The site on this BrnT family toxin presents a mixed chemical problem. A helix rich in lysine and arginine lies beside strands bearing small and branched hydrophobic residues, so a binder has to accommodate charged groups, which are costly to remove from water, alongside nonpolar surface. The binder here is an antibody Fv. All structures and all changes in binding are computational predictions, and none has been checked by measurement.

Target sequence: MYNYAYNIQMAYQWDNNKAATNLRKHGIDFADAVSVFSDDLAITIPDERFNEERFITIGVDALGRVLVVIYTWRDQEIRLISARPATRQEQRQYFEG

Starting design: VH: EVQLVQSGAEVKKPGESLKISCKGSGYIFSLFSLGWVRQMPGKGLEWMGIILLQINDTRYSPSFQGQVTISADKSITTAYLQWSSLKASDTAMYYCARDWKSGIDPNIHWGQGTLVTVSS VL: DIVMTQTPLSSPVTLGQPASISCRSSQSLLDDEGDTELYWLQQRPGQPPRLLIYEVSNRASGVPDRFSGSGAGTDFTLKISRVEAEDVGVYYCMQMVTIPITFGGGTKVEIK

Computed backbone of the complex, before any changes:
């Protein structure tokens, strides 16, 4: 259970209505998507499309899916904004470096 | 073929309970959300709420919160809309709709509608 | 809640002539992934609604190419290039960017 302590140190939050919309649109539950932040090989870049500072992480979740997760930092917690499956091109970016 | 088949028309009196159904077929029922829409006679469309079948959670429009109950039975691929005490103002056509989902089915599928008439 | 405002309320049109329907939202319909969640529905007399246009400008399967959608941000338009008898009905815009999902008030298209 050595990974258990690592996951306990991370705190996550989200707006419940955004989570419901995301699940409806993409079939990705935010509670499952947070596992991408345990992927040591995940790629993180800034998302400059919006007023607030946002980040995009491309990583593999605990279910083996390559996800694209958009989030921001709120009081040392990760606030999820959206999570979706990676496109074929984004999967190639993840696997090919 | 995706189909949503709703239960038949209802004629009820104020104060009676009612549960109408929407049976889905031709797709994996638990992978999609299913919503309910009201259309009062001669009026537009009103979104009532949605059930997120992947997690068995419901969300309601503020106008309908506490007025109706949305539920489902996955074993028979059926969703329900339910009133504990009908009012005359509940007279309307009620549609179920399966939501558009990107990457899977870019369409919204609608049931045929269930006419509910509440009169004394 | 996002308020959706349609104009006109009624659009009587001579057969074979164009029709144009406007929809304005109270806030941007651009979602966090860069998609604009604006949809158009058609409801023929006595029928359930059906999807015409998804994500602003994409025609749903089986929708004739005389229907086109355009717009961005908060201002959207549905056009019928040549109205046919089968196009009689009520047209609604719909947003799916946030819950509650909301509809415009509808525009009745009829042949004059």
């Amino acid at each position: 259970m050595y990974n258990y302590a690592y996951n306990i140190q991370m705190a996550y939050q989200w707006d419940n209505n955004k989570a419901a919309t995301n699940l409806r649109k993409h079939g990705i539950d935010f509670a499952d998507a947070v596992s991408v932040f345990s992927d040591d090989l995940a790629i993180t870049i800034p998302d400059e499309r919006f007023n607030e500072e946002r980040f995009i992480t491309i990583g593999v979740d605990a279910l083996g899916r390559v996800l694209v997760v958009i989030y921001t930092w709120r009081d040392q917690e990760i606030r999820l904004i959206s999570a979706r499956p990676a496109t074929r091109q984004e999967q190639r970016q993840y696997f090919e470096g | 073929e995706v189909q949503l088949v709703q239960s038949g028309a209802e004629v009820k009196k104020p104060g009676e309970s009612l549960k109408i159904s929407c049976k889905g077929s031709g797709y994996i029922f638990s992978l999609f959300s299913l919503g309910w829409v009201r259309q009062m006679p001669g009026k537009g469309l009103e979104w009532m709420g949605i059930i997120l079948l992947q997690i068995n959670d419901t969300r309601y429009s503020p106008s309908f919160q506490g007025q109706v109950t949305i539920s489902a039975d996955k074993s028979i691929t059926t969703a329900y809309l339910q009133w504990s005490s009908l009012k005359a103002s509940d007279t309307a056509m009620y549609y179920c709709a399966r939501d558009w989902k990107s990457g899977i089915d870019p369409n919204i599928h609608w049931g045929q509608g269930t006419l509910v008439t509440v009169s004394s | 809640d996002i308020v959706m405002t349609q104009t006109p309320l009624s659009s009587p049109v001579t057969l074979g002539q164009p029709a144009s329907i406007s929809c304005r939202s109270s806030q941007s319909l651009l979602d966090d992934e860069g998609d604009t969640e604006l949809y158009w529905l058609q409801q023929r007399p006595g029928q359930p609604p059906r999807l015409l246009i998804y994500e602003v400008s994409n025609r749903a399967s089986g929708v004739p190419d005389r229907f086109s959608g355009s717009g961005a941000g908060t201002d959207f338009t549905l056009k019928i290039s040549r109205v046919e008898a089968e196009d009689v009905g009520v047209y609604y815009c719909m947003q799916m960017v946030t819950i509650p999902i909301t509809f415009g008030g509808g525009t009745k298209v009829e042949i004059k």

Binder residues carry H: for the heavy chain or L: for the light chain, and target residues have no prefix. Numbering is sequential along each chain.

In the starting design, CDR-H2 rests against A20, L23 and R24 of the helix, and both CDR3 loops reach R24. Acidic CDR-L1 side chains pair with K18, K25 and R54. Each design below modifies the running best, initially this starting design, and is compared with it.

## Design 1: L:D32R and L:T98Y

With L:D32R and L:T98Y, predicted affinity decreases. L:D32 forms salt bridges with K18 and R54, so arginine probably brings repulsion where there was attraction. L:T98 only grazes T21. The variant has no reliable pose, and the effects of the edits cannot be separated.

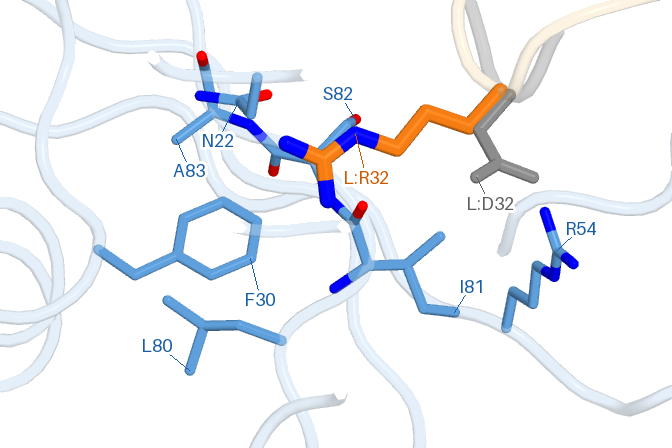
L:D32R overlaid on the earlier pose near R54, I81 and S82, with the old side chain in gray, the new one in orange and target residues in blue. Here and below, any dashes link polar atoms that lie close in one sampled model; the description keeps to bonds found in a majority of the models.

## Design 2: H:K101D and L:E33L

Combining H:K101D with L:E33L lowers predicted affinity. L:E33 pairs with K25 and hydrogen bonds to H26 and S82, which a leucine side chain cannot do, while H:K101 lies at the fringe of R24, K25 and G27. No dependable pose emerges, and either edit could be responsible.

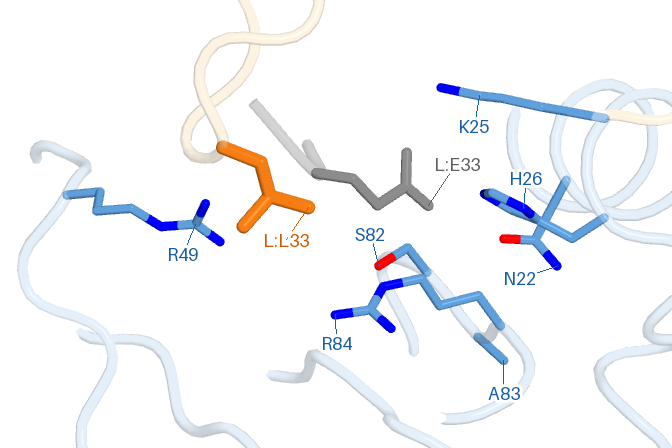
L:E33L overlaid on the earlier pose, with K25, H26 and S82.

## Design 3: H:L52Y

H:L52Y decreases predicted affinity. The leucine sits against A20 and L23 on the helix. A larger, more rigid ring may not fit there, although the variant's placement is too uncertain to show this.

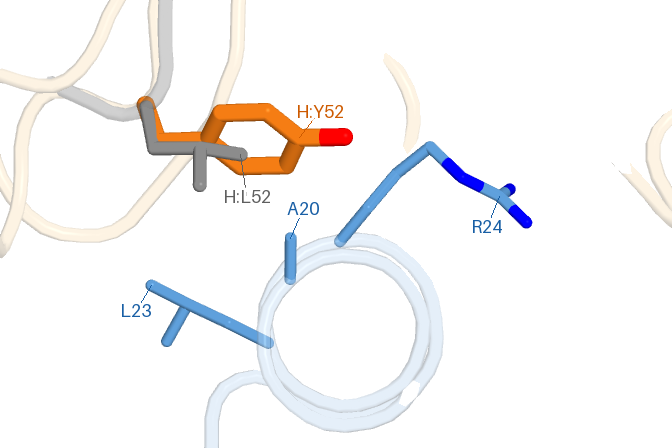
H:L52Y beside A20, L23 and R24.

## Design 4: H:S102K

H:S102K increases predicted affinity and becomes part of the running best. Lysine keeps the serine's main-chain hydrogen bond with K25 and adds packing against K25 and H26. Nearby, H:K101 gains a hydrogen bond to the L23 backbone and contact with G27, and L:E55 gains a salt bridge with K25. The lysine's long hydrocarbon stem, together with these adjustments, plausibly outweighs the cost of adding positive charge near a basic helix.

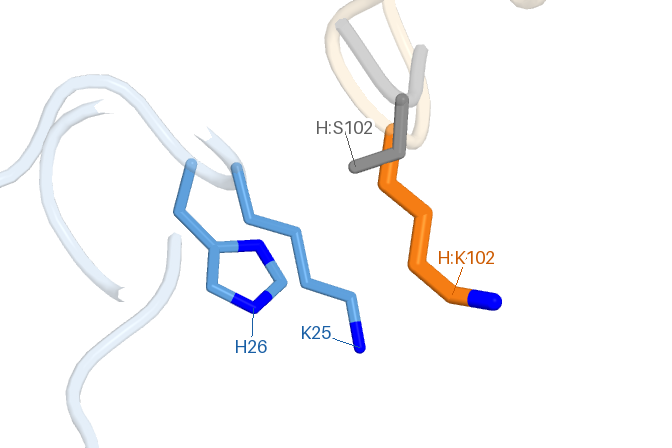
H:S102K beside K25 and H26.

## Design 5: H:D99A and L:M96G

When H:D99A and L:M96G are made together, predicted affinity decreases sharply. Both original side chains lie against R24, and H:D99 also forms a salt bridge with it. Trimming them probably strips this arginine of its enclosure and its countercharge. The variant cannot be placed reliably, and each edit's share is unknown.

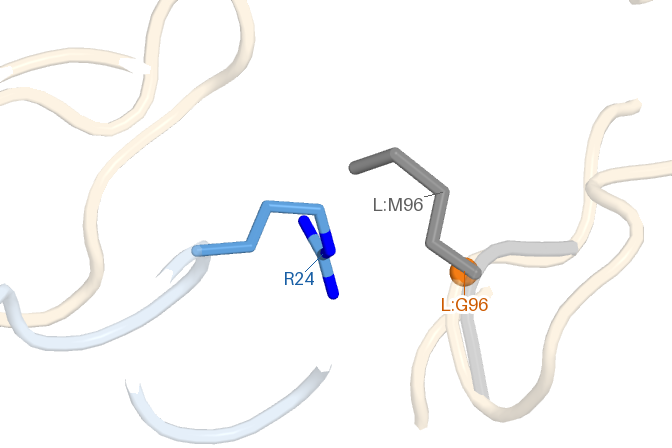
L:M96G overlaid on the earlier pose, with R24.

## Design 6: H:R59Y

H:R59Y leaves predicted affinity about the same and is not carried forward. A hydrogen bond to N17 gives way to packing against A20, and H:K101 loses contact with G27. The gain and the losses appear roughly to cancel.

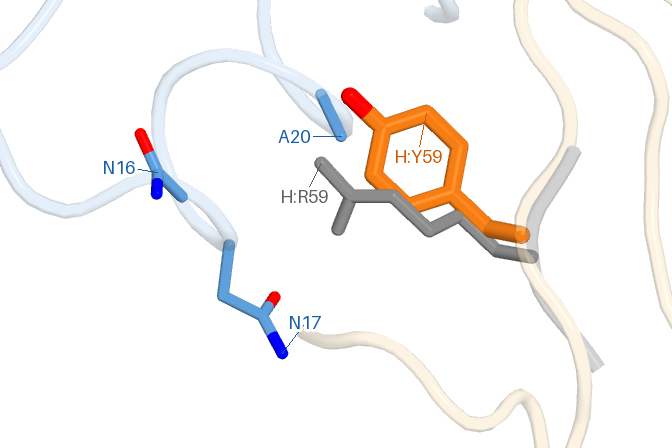
H:R59Y beside N16, N17 and A20.

## Design 7: H:Q54G

With H:Q54G, predicted affinity falls. Glutamine touches L23 and G27 and hydrogen bonds to the G27 backbone, whereas glycine makes no lasting contact. H:K102 also loses its packing against K25 and H26, suggesting that the glutamine helps seat the heavy chain at this end of the helix.

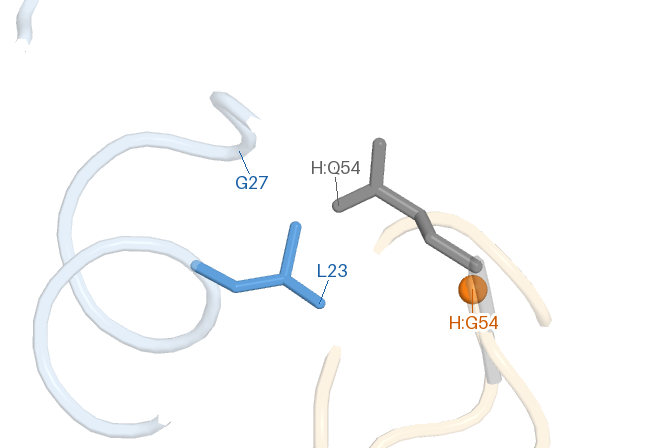
H:Q54G beside L23 and G27.

## Design 8: H:W100P and L:E33W

Together, H:W100P and L:E33W increase predicted affinity, and both enter the running best. L:W33 gives up the glutamate's bonds to K25 and H26, retains a hydrogen bond to S82, and lies across V68, I70, S82, A83 and R84. Among smaller shifts, L:D32 gains contact with S82 and H:R59 trades its bond to N17 for contact with A20.

H:100 only brushes R24 as either tryptophan or proline. Covering the largely nonpolar strand surface with an indole ring is therefore an attractive explanation, but neither edit is tested alone, and proline could matter through the shape of CDR-H3.

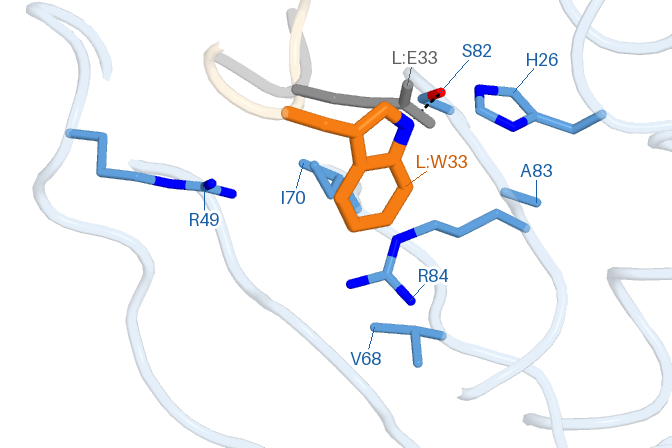
L:E33W with H26, V68, I70, S82, A83 and R84.

## Design 9: H:K101S and L:I101E

The pair H:K101S and L:I101E leaves predicted affinity essentially unchanged, and neither is kept. Serine loses the lysine's hydrogen bonds to the backbone of L23 and R24, while L:101 stays marginal to R24. New contacts from H:S33 and H:P100 to R24, and from L:W33 to R49, may compensate.

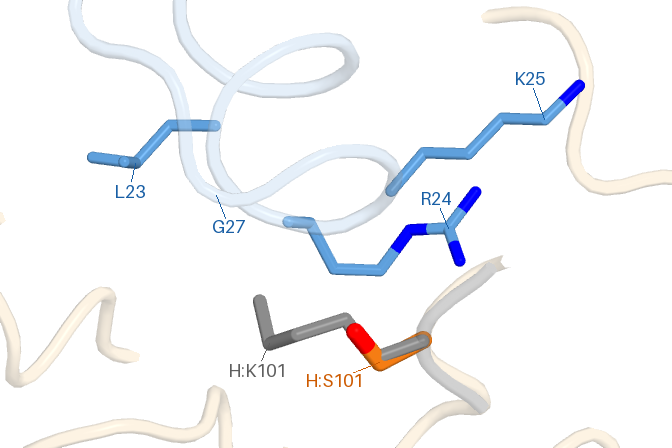
H:K101S beside L23, R24, K25 and G27.

## Design 10: H:Q54R

H:Q54R decreases predicted affinity. Arginine preserves the contact with L23, hydrogen bonds to the G27 backbone and forms a salt bridge with the target's D32, so the contacts do not explain the result. An exposed ion pair may repay too little of the cost of desolvating and ordering a long side chain.

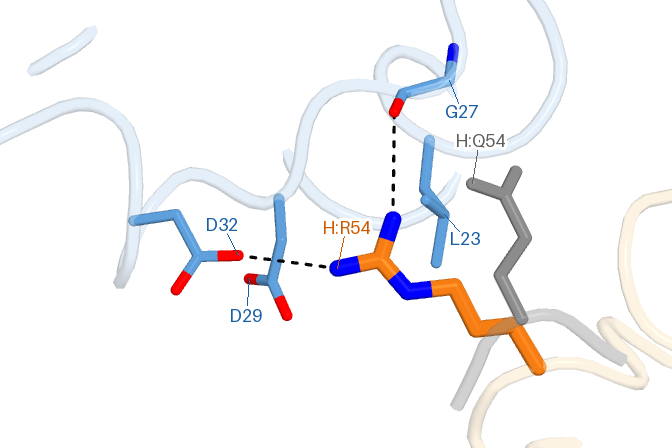
H:Q54R with the target's L23, G27, D29 and D32.

## Design 11: H:Q54I

Predicted affinity drops with H:Q54I. Both side chains rest against L23, and no lost contact accounts for the difference. Since glycine, arginine and isoleucine all fall short, the position seems to prefer glutamine's combination of reach and neutral polarity.

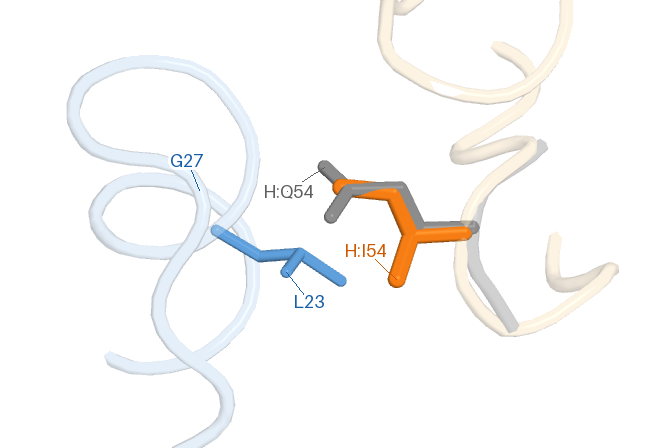
H:Q54I beside L23 and G27.

## Design 12: L:P100Y

L:P100Y raises predicted affinity and joins the running best. Proline has no steady contact with the target, and tyrosine only skims N17. The neighbors change more: the L:T98 backbone hydrogen bonds to R24, L:I99 meets N17, and H:R59 regains its bond to N17. Losses include the salt bridge from H:D99 to R24. Replacing the rigid proline may let CDR-L3 settle against the helix.

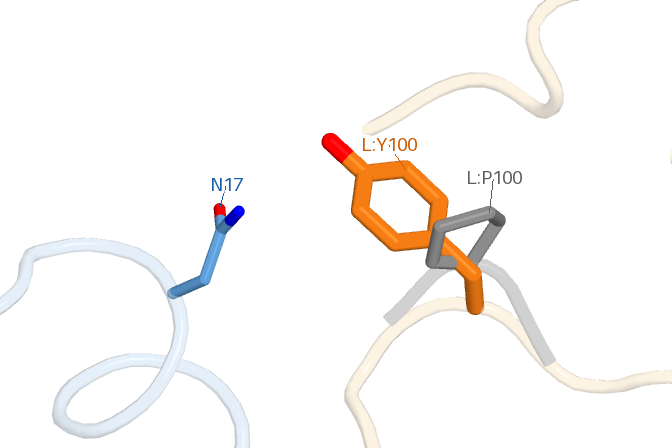
L:P100Y beside N17.

## Design 13: H:S33N and L:Y100F

H:S33N with L:Y100F reduces predicted affinity. Where serine hardly reaches R24, asparagine packs against it and bonds to its backbone. H:D99 recovers its salt bridge, but H:K101 loses its hydrogen bonds to L23 and R24. Phenylalanine, like tyrosine, only grazes N17. Competition for the helix backbone is a possible cause, though neither edit is isolated.

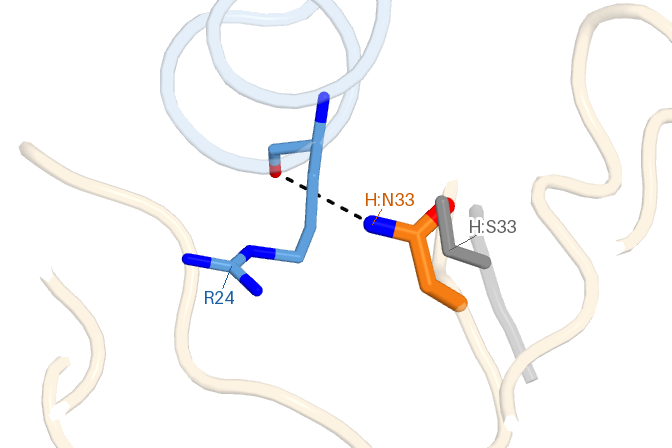
H:S33N beside R24.

## Design 14: L:E37Y

L:E37Y causes a large decrease in predicted affinity. The glutamate lies against K25 and forms a salt bridge with it, and the tyrosine variant yields no trustworthy pose. A bulky neutral ring probably crowds the lysine while removing a close countercharge.

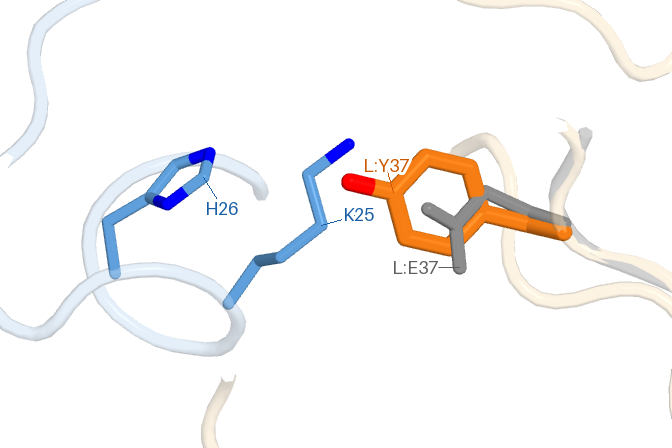
L:E37Y overlaid on the earlier pose, with K25 and H26.

## Design 15: L:Y100D

With L:Y100D, predicted affinity holds about level, and the running best keeps tyrosine. Aspartate loses the faint contact with N17, and L:I99 exchanges packing against R24 for a backbone hydrogen bond to it. That such different residues perform alike suggests that the gain in design 12 comes mainly from removing proline.

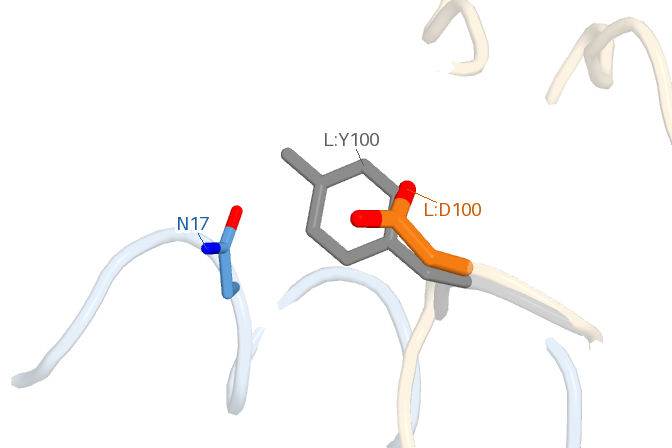
L:Y100D beside N17.

## Design 16: H:S33E and H:L52D

Introducing H:S33E and H:L52D decreases predicted affinity steeply. H:E33 comes to rest against R24, but H:D52 keeps only L23 of the leucine's contacts with A20, L23 and R24. H:Q54 also loses its hold on L23 and G27. A carboxylate against the helix's nonpolar face is a likely penalty, although H:S33E may contribute.

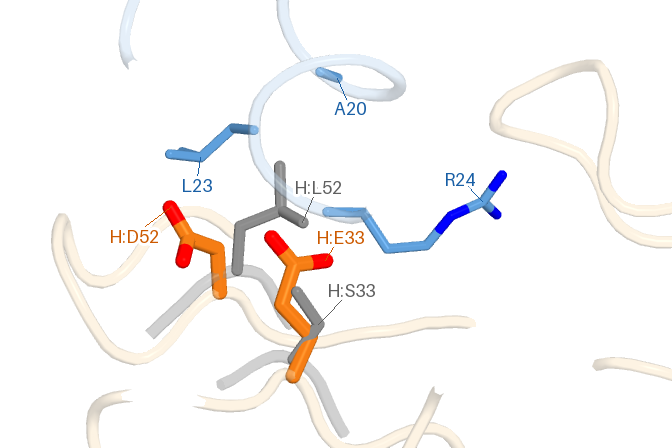
H:L52D and H:S33E with A20, L23 and R24.

## Design 17: H:L52I

H:L52I makes little difference to predicted affinity, so leucine stays. Isoleucine no longer reaches R24 but still covers A20 and L23. Set against the tyrosine and aspartate variants, this points to a preference for a medium-sized aliphatic side chain.

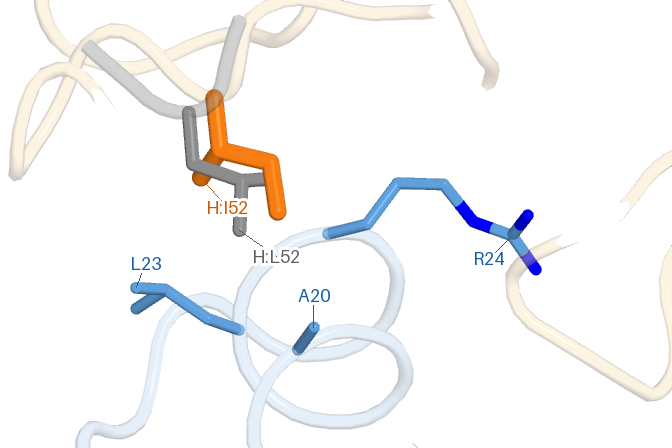
H:L52I beside A20, L23 and R24.

## Design 18: H:D99Y

Predicted affinity decreases greatly with H:D99Y. The aspartate sits against R24, and the variant has no well-defined pose. Because H:D99 shows no salt bridge in the running best, crowding by the ring may matter as much as the lost negative charge. Design 5 is also consistent with a need for a compact acid here.

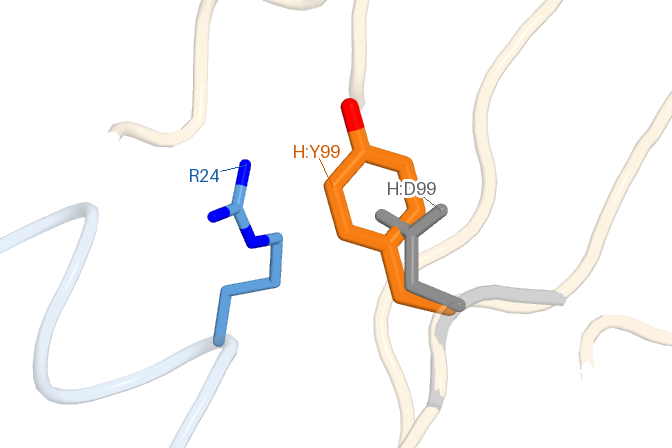
H:D99Y overlaid on the earlier pose, with R24.

## The overall best and the target's preferences

Design 12 is the overall best, carrying H:W100P, H:S102K, L:E33W and L:P100Y. Its predicted affinity is far higher than that of the starting design, and its interface is modelled with confidence.

Final design: VH: EVQLVQSGAEVKKPGESLKISCKGSGYIFSLFSLGWVRQMPGKGLEWMGIILLQINDTRYSPSFQGQVTISADKSITTAYLQWSSLKASDTAMYYCARDPKKGIDPNIHWGQGTLVTVSS VL: DIVMTQTPLSSPVTLGQPASISCRSSQSLLDDWGDTELYWLQQRPGQPPRLLIYEVSNRASGVPDRFSGSGAGTDFTLKISRVEAEDVGVYYCMQMVTIYITFGGGTKVEIK

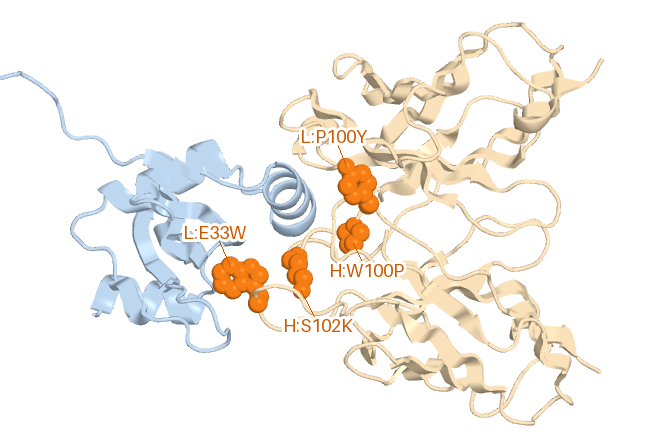
The whole final complex, with the target in pale blue, the binder in pale orange and side chains that differ from the start as orange spheres.

The predictions favor a binder that meets the target's basic residues with acids: L:D31 and L:E37 at K25, L:D32 at K18 and R54, and H:D99, alongside the nonpolar L:M96, at R24. On the helix face, they favor leucine or isoleucine at H:52 against A20 and L23, glutamine at H:54 near G27, and the long side chain of H:K102 along K25 and H26. Tryptophan at L:33 over the strands is favored in combination with H:P100. L:100 accepts tyrosine or aspartate in place of proline, and H:59 tolerates arginine or tyrosine.

The predictions disfavor tyrosine at H:52 and especially at H:99 and L:37. The paired edits also caution against trimming the side chains around R24, reversing the charge at L:32 or placing an acid at H:52. Even on this basic site, negative charge appears useful chiefly where it directly meets a lysine or arginine, while the nonpolar patches favor hydrophobic side chains of matching size.